The target is a globin domain-containing protein from Streptomycetaceae.

Target sequence: MTIDPTLIKSSFAAVEPHGSAVTAYFYTHLFEHNPDVRKLFAEHLNEQQDRLWAALGTLVNKLDDTDTVVNVLQGLGRRHAGYGALPEHFPAVGASLLAALAHFAGDAWTPETEASWTALYGVVTEVMSAALTEEAAG

Starting nanobody (VHH), numbered sequentially rather than by an antibody scheme: EVQLVESGGGLVQPGGSLRLSCAASGFTLSDHLMSWVRQAPGKGLEWIGRILKLNLTTYNPSLKSLVTISRDNSKNTLYLQMNSLRAEDTATYYCARGFGGKRRPGYWGQGTTVTVSS

This is the structural model for those sequences.
Amino acid sequence: MTIDPTLIKSSFAAVEPHGSAVTAYFYTHLFEHNPDVRKLFAEHLNEQQDRLWAALGTLVNKLDDTDTVVNVLQGLGRRHAGYGALPEHFPAVGASLLAALAHFAGDAWTPETEASWTALYGVVTEVMSAALTEEAAG
Amino acid sequence: EVQLVESGGGLVQPGGSLRLSCAASGFTLSDHLMSWVRQAPGKGLEWIGRILKLNLTTYNPSLKSLVTISRDNSKNTLYLQMNSLRAEDTATYYCARGFGGKRRPGYWGQGTTVTVSS
């Protein structure tokens, strides 16, 4: 499983014009499939919406700079310890994020594009979970 | 029981090369972010680099040209290749599960000592 930066960047460009509709779809999907996380997100929703979208844009923009990507994700993971997040929350978030991207990317959402986003979110989950676990222990 | 056992340390001449090994047991090494860190005598911990599940590596910028992290999943073993060694590379070298920011029992090896000296 590999990350194809061209597929990630092109599919994200297809999604960006939909703006807040993307985030609305994402949160609707997340809370419908994972009702137990609604309270966590509602307490921090404004802050988390801004940070999620900014982090995703940064990640897509910096795909060729692994050191920067890992540093950004490490910081986000540490911050999530303060929100009461658990490592098992990241796969649920990922499933809903991929669903939102697929919905708005339309014909750009090929099996190859899905595989690339899945691999990219695997890195996100890995780095953020490790950072969260380390911060909570400390 | 999770264990990490480093080996391959010893005395090496300046300019030399050395490959350290970290044998993991009790977990599948390829399922986790793994780090190499070191501690010179009387100094704090210095991270060397990390390897992610997709074999993506990141390195301390000051060491990036001198080190390479790899792993052999069939042997459940992590490696640190070091080249052009200098006296300031004298340290105890540890592998760790996770970022290696704090020493945690069960998540760190006992270390292997490298001495760079004529």

Nothing here was measured experimentally; the structures and binding effects are all computational predictions.

The first variant is L33->K in the binder's CDR1, where leucine rests against target V127. Predicted binding is much weaker, so the starting design remains the parent sequence. No reliable binding pose emerges, plausibly because a charged amine is costly to bury against valine.

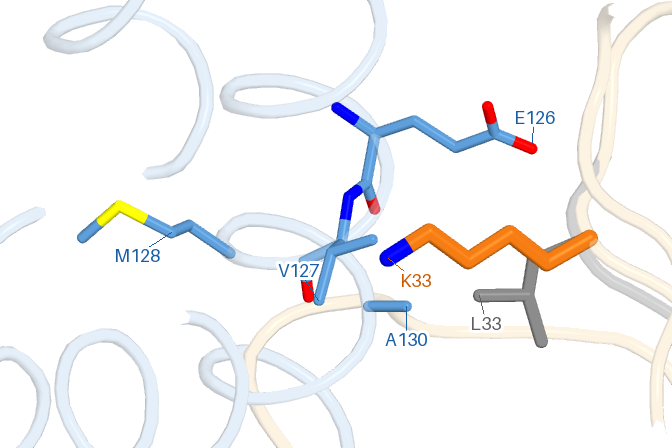
L33->K laid onto the parent's pose, with the old side chain gray, the new one orange, and target E126, V127, M128 and A130 blue. Here and below, any dashes link polar atoms that lie close in one sampled model; the text counts only contacts that most of the models share.

G101->T adds a side chain in CDR3, where glycine only grazes target E134. Predicted affinity increases, and this variant becomes the parent sequence. T101 hydrogen-bonds to E134, a likely source of the gain. Elsewhere, binder L33 picks up target A130 and binder F99 reaches target V70, while binder L54 leaves target A119.

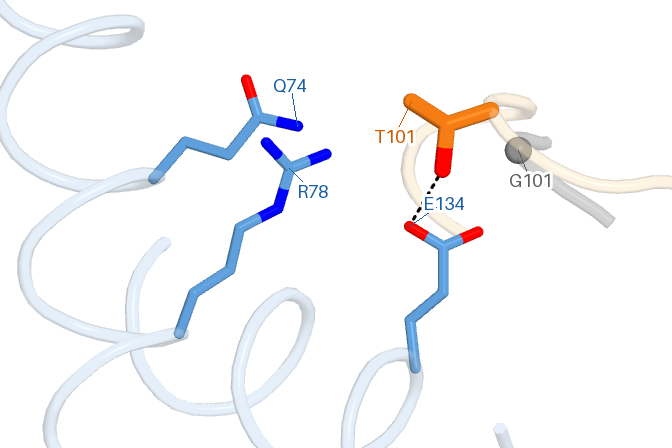
G101->T beside target Q74, R78 and E134.

L33->Y replaces the CDR1 leucine, now touching target V127 and A130, with an aromatic residue. The edit is predicted to be strongly deleterious, and leucine stays. The nanobody can no longer be placed with confidence, which suggests that tyrosine is too bulky or too polar for this small hydrophobic patch.

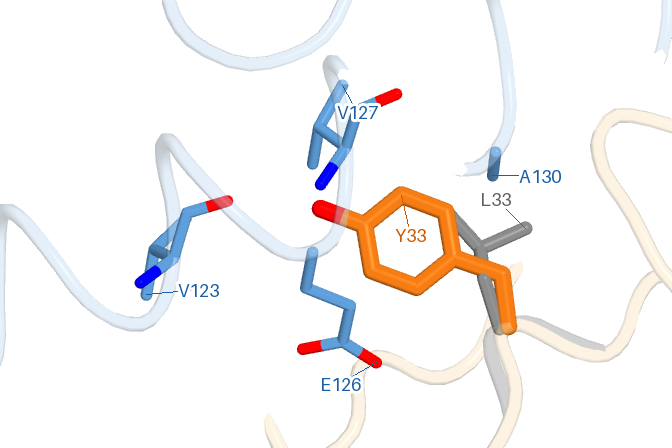
L33->Y overlaid on the parent's pose, near target V123, E126, V127 and A130.

F99->Y adds a hydroxyl to the CDR3 ring that lies across target V70, Q74, V127, A130 and A131. Predicted affinity falls sharply, so the edit is dropped. There is no dependable pose to inspect, but the hydroxyl may lack room or a hydrogen-bond partner on this mostly nonpolar surface.

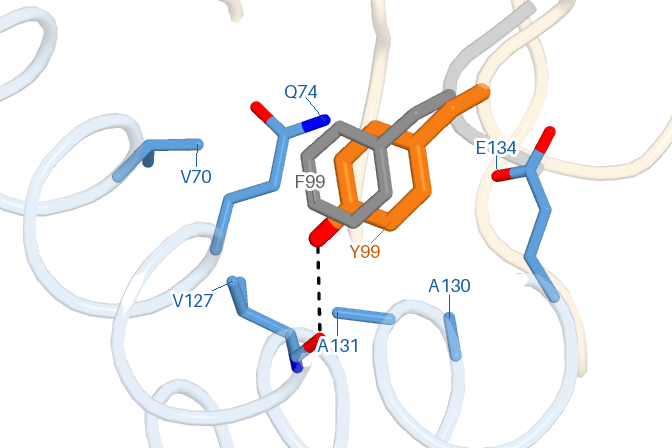
F99->Y among target V70, Q74, V127, A130 and A131.

F99->L swaps that same ring for a smaller aliphatic side chain. This is predicted to be neutral, and the parent sequence keeps F99. Leucine holds target Q74, A130 and A131 but misses V70 and V127, and binder L33 and L52 also lose some packing. A new hydrogen bond from binder R50 to target Q74 may offset those losses.

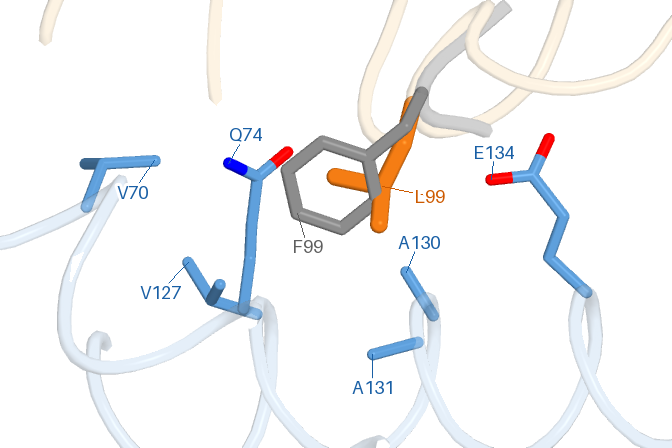
F99->L with target V70, Q74, V127, A130 and A131.

In CDR2, K53->R changes a residue that leans on target E126 and hydrogen-bonds to it through the binder backbone. Predicted affinity is essentially unchanged, so K53 stays. Arginine preserves both interactions, packs against target G122 and V123, and hydrogen-bonds to the G122 backbone. The extra contacts bring no clear benefit, perhaps because the important interactions are those both residues make.

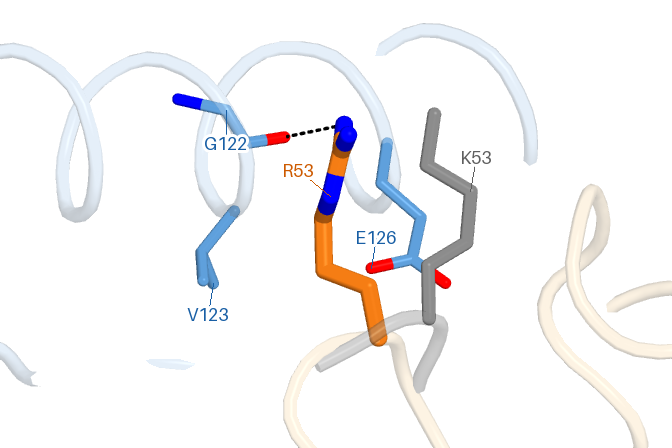
K53->R alongside target G122, V123 and E126.

P105->G removes a CDR3 proline that has no consistent contact with the target. Predicted binding is much stronger, and G105 joins T101 in the parent sequence. Glycine itself only brushes target A137, but the interface shifts: binder L54 meets target V123, binder T58 trades packing against target T66 and V70 for a hydrogen bond to D67, and binder K102 settles against target E134. Binder L52 loses target E126. The benefit is probably indirect, with glycine allowing a loop conformation that proline's ring forbids.

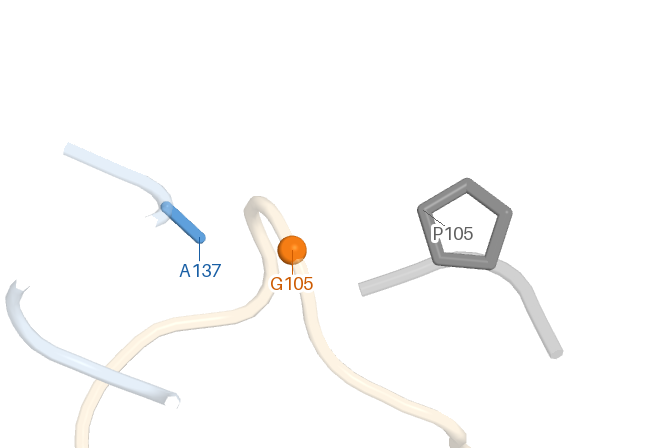
P105->G near target A137, with the old binder laid onto the new pose.

T101->Y puts a large ring where threonine hydrogen-bonds to target E134 through both its backbone and its side chain. The edit is computed to be highly unfavorable and is not kept. Tyrosine touches E134 and hydrogen-bonds to target Q74, but the E134 hydrogen bonds disappear, as do the links from binder T58 and K64 to target D67. Accommodating the ring may nudge the whole nanobody out of position.

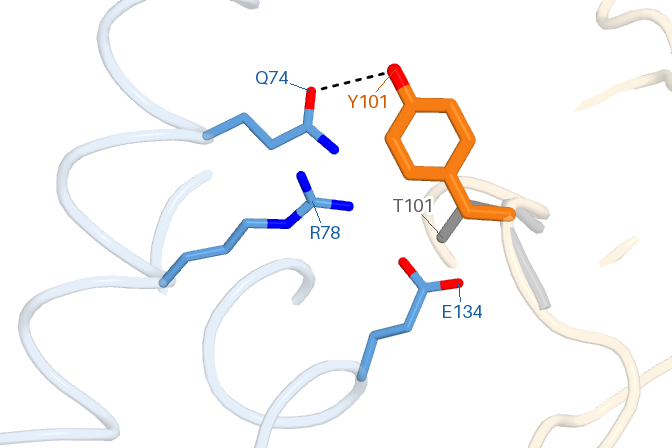
T101->Y next to target Q74, R78 and E134.

T101->D replaces the same E134-bonding threonine with a similarly sized acid. Predicted affinity decreases steeply, and T101 is retained. Aspartate forms a salt bridge with target R78 and a hydrogen bond to target Q74, but brings its negative charge close to E134. That repulsion and the lost hydrogen bonds, including binder K102's to the target G138 backbone, probably outweigh the gains.

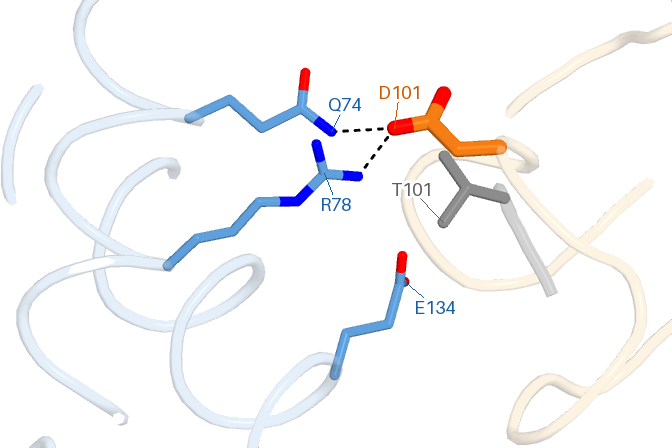
T101->D with target Q74, R78 and E134.

G105->M gives a long side chain to the CDR3 glycine that skims target A137. Predicted binding is far weaker, so glycine stays. Methionine finds no lasting partner, while binder L54 loses target I3 and V123 and binder K102 slips off target E134. Since both proline and methionine trail glycine, backbone freedom seems to be what counts here.

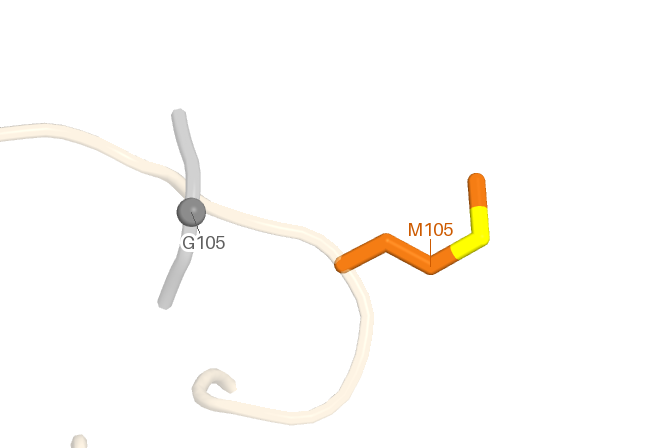
G105->M with the old binder laid onto the new pose and no target residue close enough to draw.

F99->M puts a flexible chain in place of the ring spanning target V70, Q74, V127, A130 and A131. Predicted affinity falls, leaving the parent sequence as it is. Methionine misses both valines, and binder L54 and L56 lose target V123. Leucine missed the same valines in an earlier parent without a penalty, so the difference may lie in these wider losses, or in methionine not bringing binder R50's hydrogen bond.

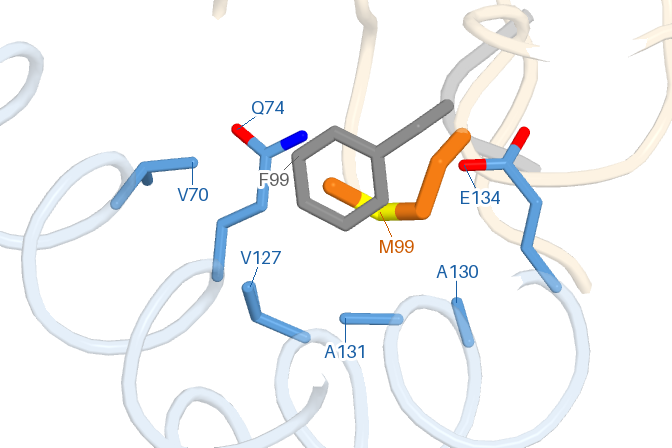
F99->M amid target V70, Q74, V127, A130 and A131.

T101->R introduces a positive charge where threonine's hydroxyl bonds to target E134. The edit is predicted to be deleterious and is set aside. Arginine keeps the backbone hydrogen bond and forms a salt bridge with E134, but it also approaches positively charged target R78. Repulsion there, plus the loss of binder G100's and K102's contacts with E134, likely costs more than the salt bridge returns.

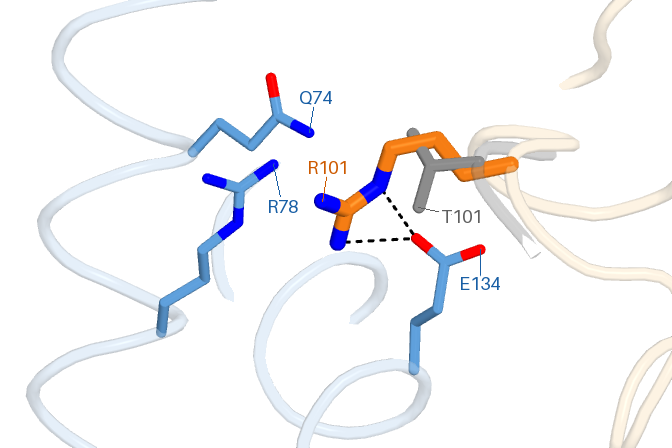
T101->R near target Q74, R78 and E134.

G98->F adds an aromatic ring at a CDR3 glycine in faint contact with target A130. Predicted affinity decreases greatly, and G98 is kept. The variant has no trustworthy pose. There may simply be no space for a ring, or the loop may need glycine's backbone angles.

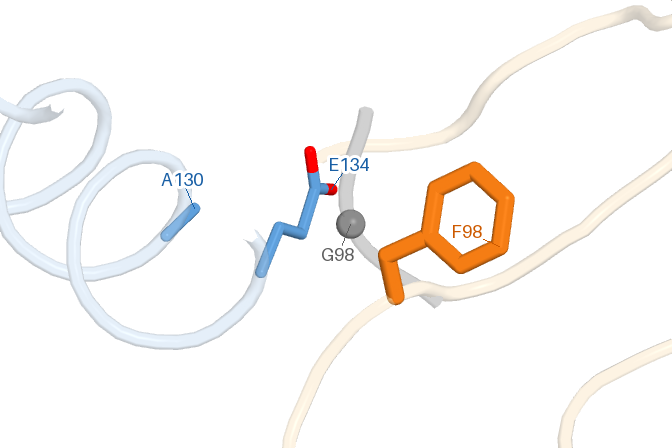
G98->F beside target A130 and E134.

L54->V shortens the CDR2 leucine that sits against target I3 and V123. This is computed to be very unfavorable, so L54 remains. Valine makes only glancing contact with target V123 and E126, and the hydrogen bonds from binder T58 and K102 are lost. Hydrophobicity alone appears insufficient here without leucine's reach.

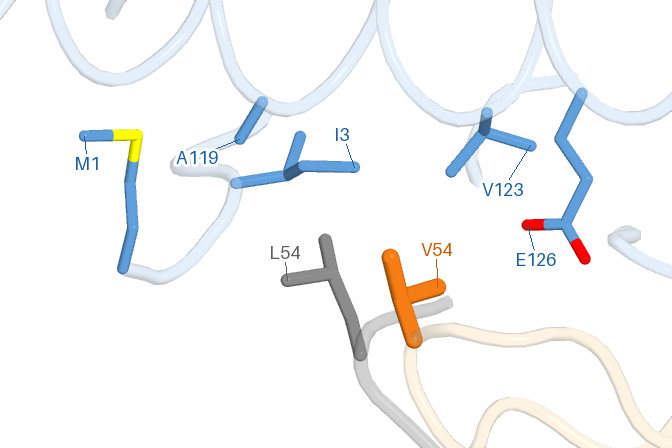
L54->V with target M1, I3, A119, V123 and E126.

L33->D places an acid where the CDR1 leucine now contacts target E126, V127 and A130. Predicted binding is much weaker, and the parent sequence is unchanged. No convincing pose is found. Aspartate would presumably give up nonpolar packing and repel E126, consistent with the other polar replacements at this position.

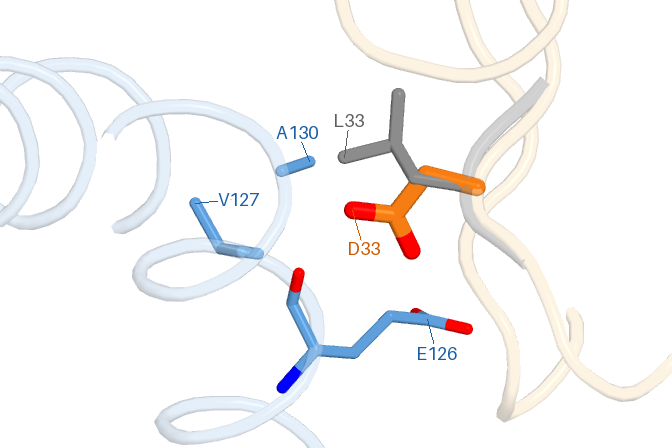
L33->D superimposed on the parent's pose, by target E126, V127 and A130.

L52->G removes the CDR2 side chain that bridges target V70 and V127. Predicted affinity falls a long way, and leucine is retained. The binding pose becomes uncertain, probably because glycine leaves a gap over the valines and may also loosen the loop.

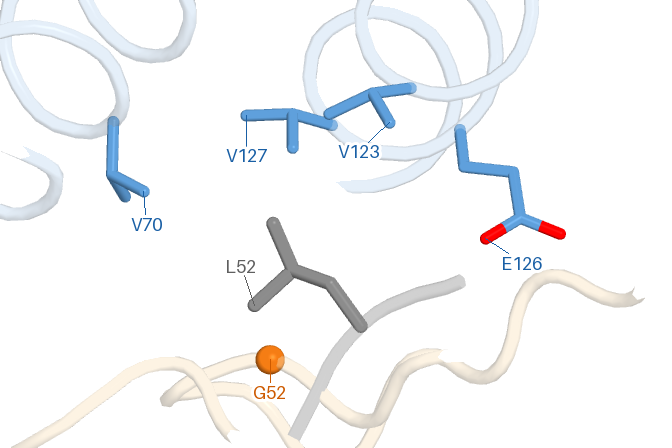
L52->G near target V70, V123, E126 and V127.

T101->K exchanges the threonine bonded to target E134 for a long chain ending in an amine. The edit is computed to be unfavorable, so threonine stays. Lysine lies near the like-charged target R78 without reproducing the E134 bonds. Binder G100 also loses its bond to E134, and binder K64 its salt bridge to target D67. As with arginine, a long cation seems poorly suited to a site flanked by both charges.

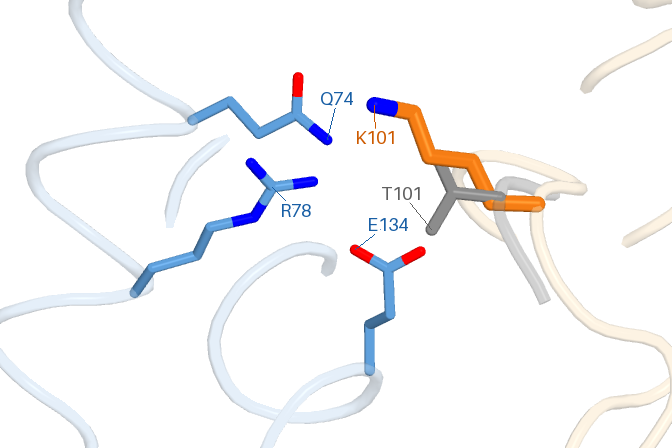
T101->K alongside target Q74, R78 and E134.

The best-ranked variant carries G101->T and P105->G. Its predicted binding is much stronger than the starting design's, although the modelled interface is only moderately confident.

Final sequence: EVQLVESGGGLVQPGGSLRLSCAASGFTLSDHLMSWVRQAPGKGLEWIGRILKLNLTTYNPSLKSLVTISRDNSKNTLYLQMNSLRAEDTATYYCARGFGTKRRGGYWGQGTTVTVSS

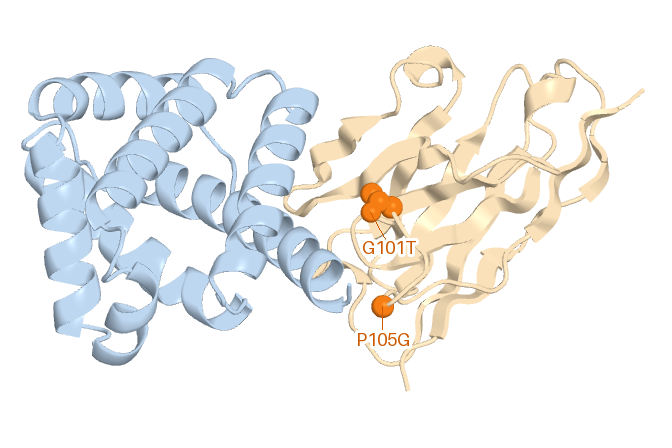
The whole final complex, with the target pale blue, the binder pale orange and the side chains that differ from the start as orange spheres.

Against this target, the predictions favor a hydrophobic core of binder L33, L52 and F99 over the helical surface formed by target V70, V127, A130 and A131. Binder L54 and L56 extend that core to target V123, with L54 also reaching I3. Leucine is preferred to every replacement tried at 33, 52 and 54. Position 99 suits phenylalanine and tolerates leucine in the background tested, whereas methionine and especially tyrosine are disfavored.

Around the core, the predictions favor a small, neutral hydrogen-bond donor at binder 101, facing target E134, and glycine at 98 and 105. Position 53 accepts lysine or arginine while its backbone bonds to target E126. The modelled interface also links binder T58 and K64 to target D67, binder G100 to target E134, and binder K102 to target G138, though no edit tests those positions directly.

The changes to avoid, by these predictions, are charges or hydroxyls in the core, shorter side chains at 52 and 54, and bulk at 98, 101 or 105. Either charge at 101 is also disfavored, probably because a side chain that attracts one of target R78 and E134 repels the other.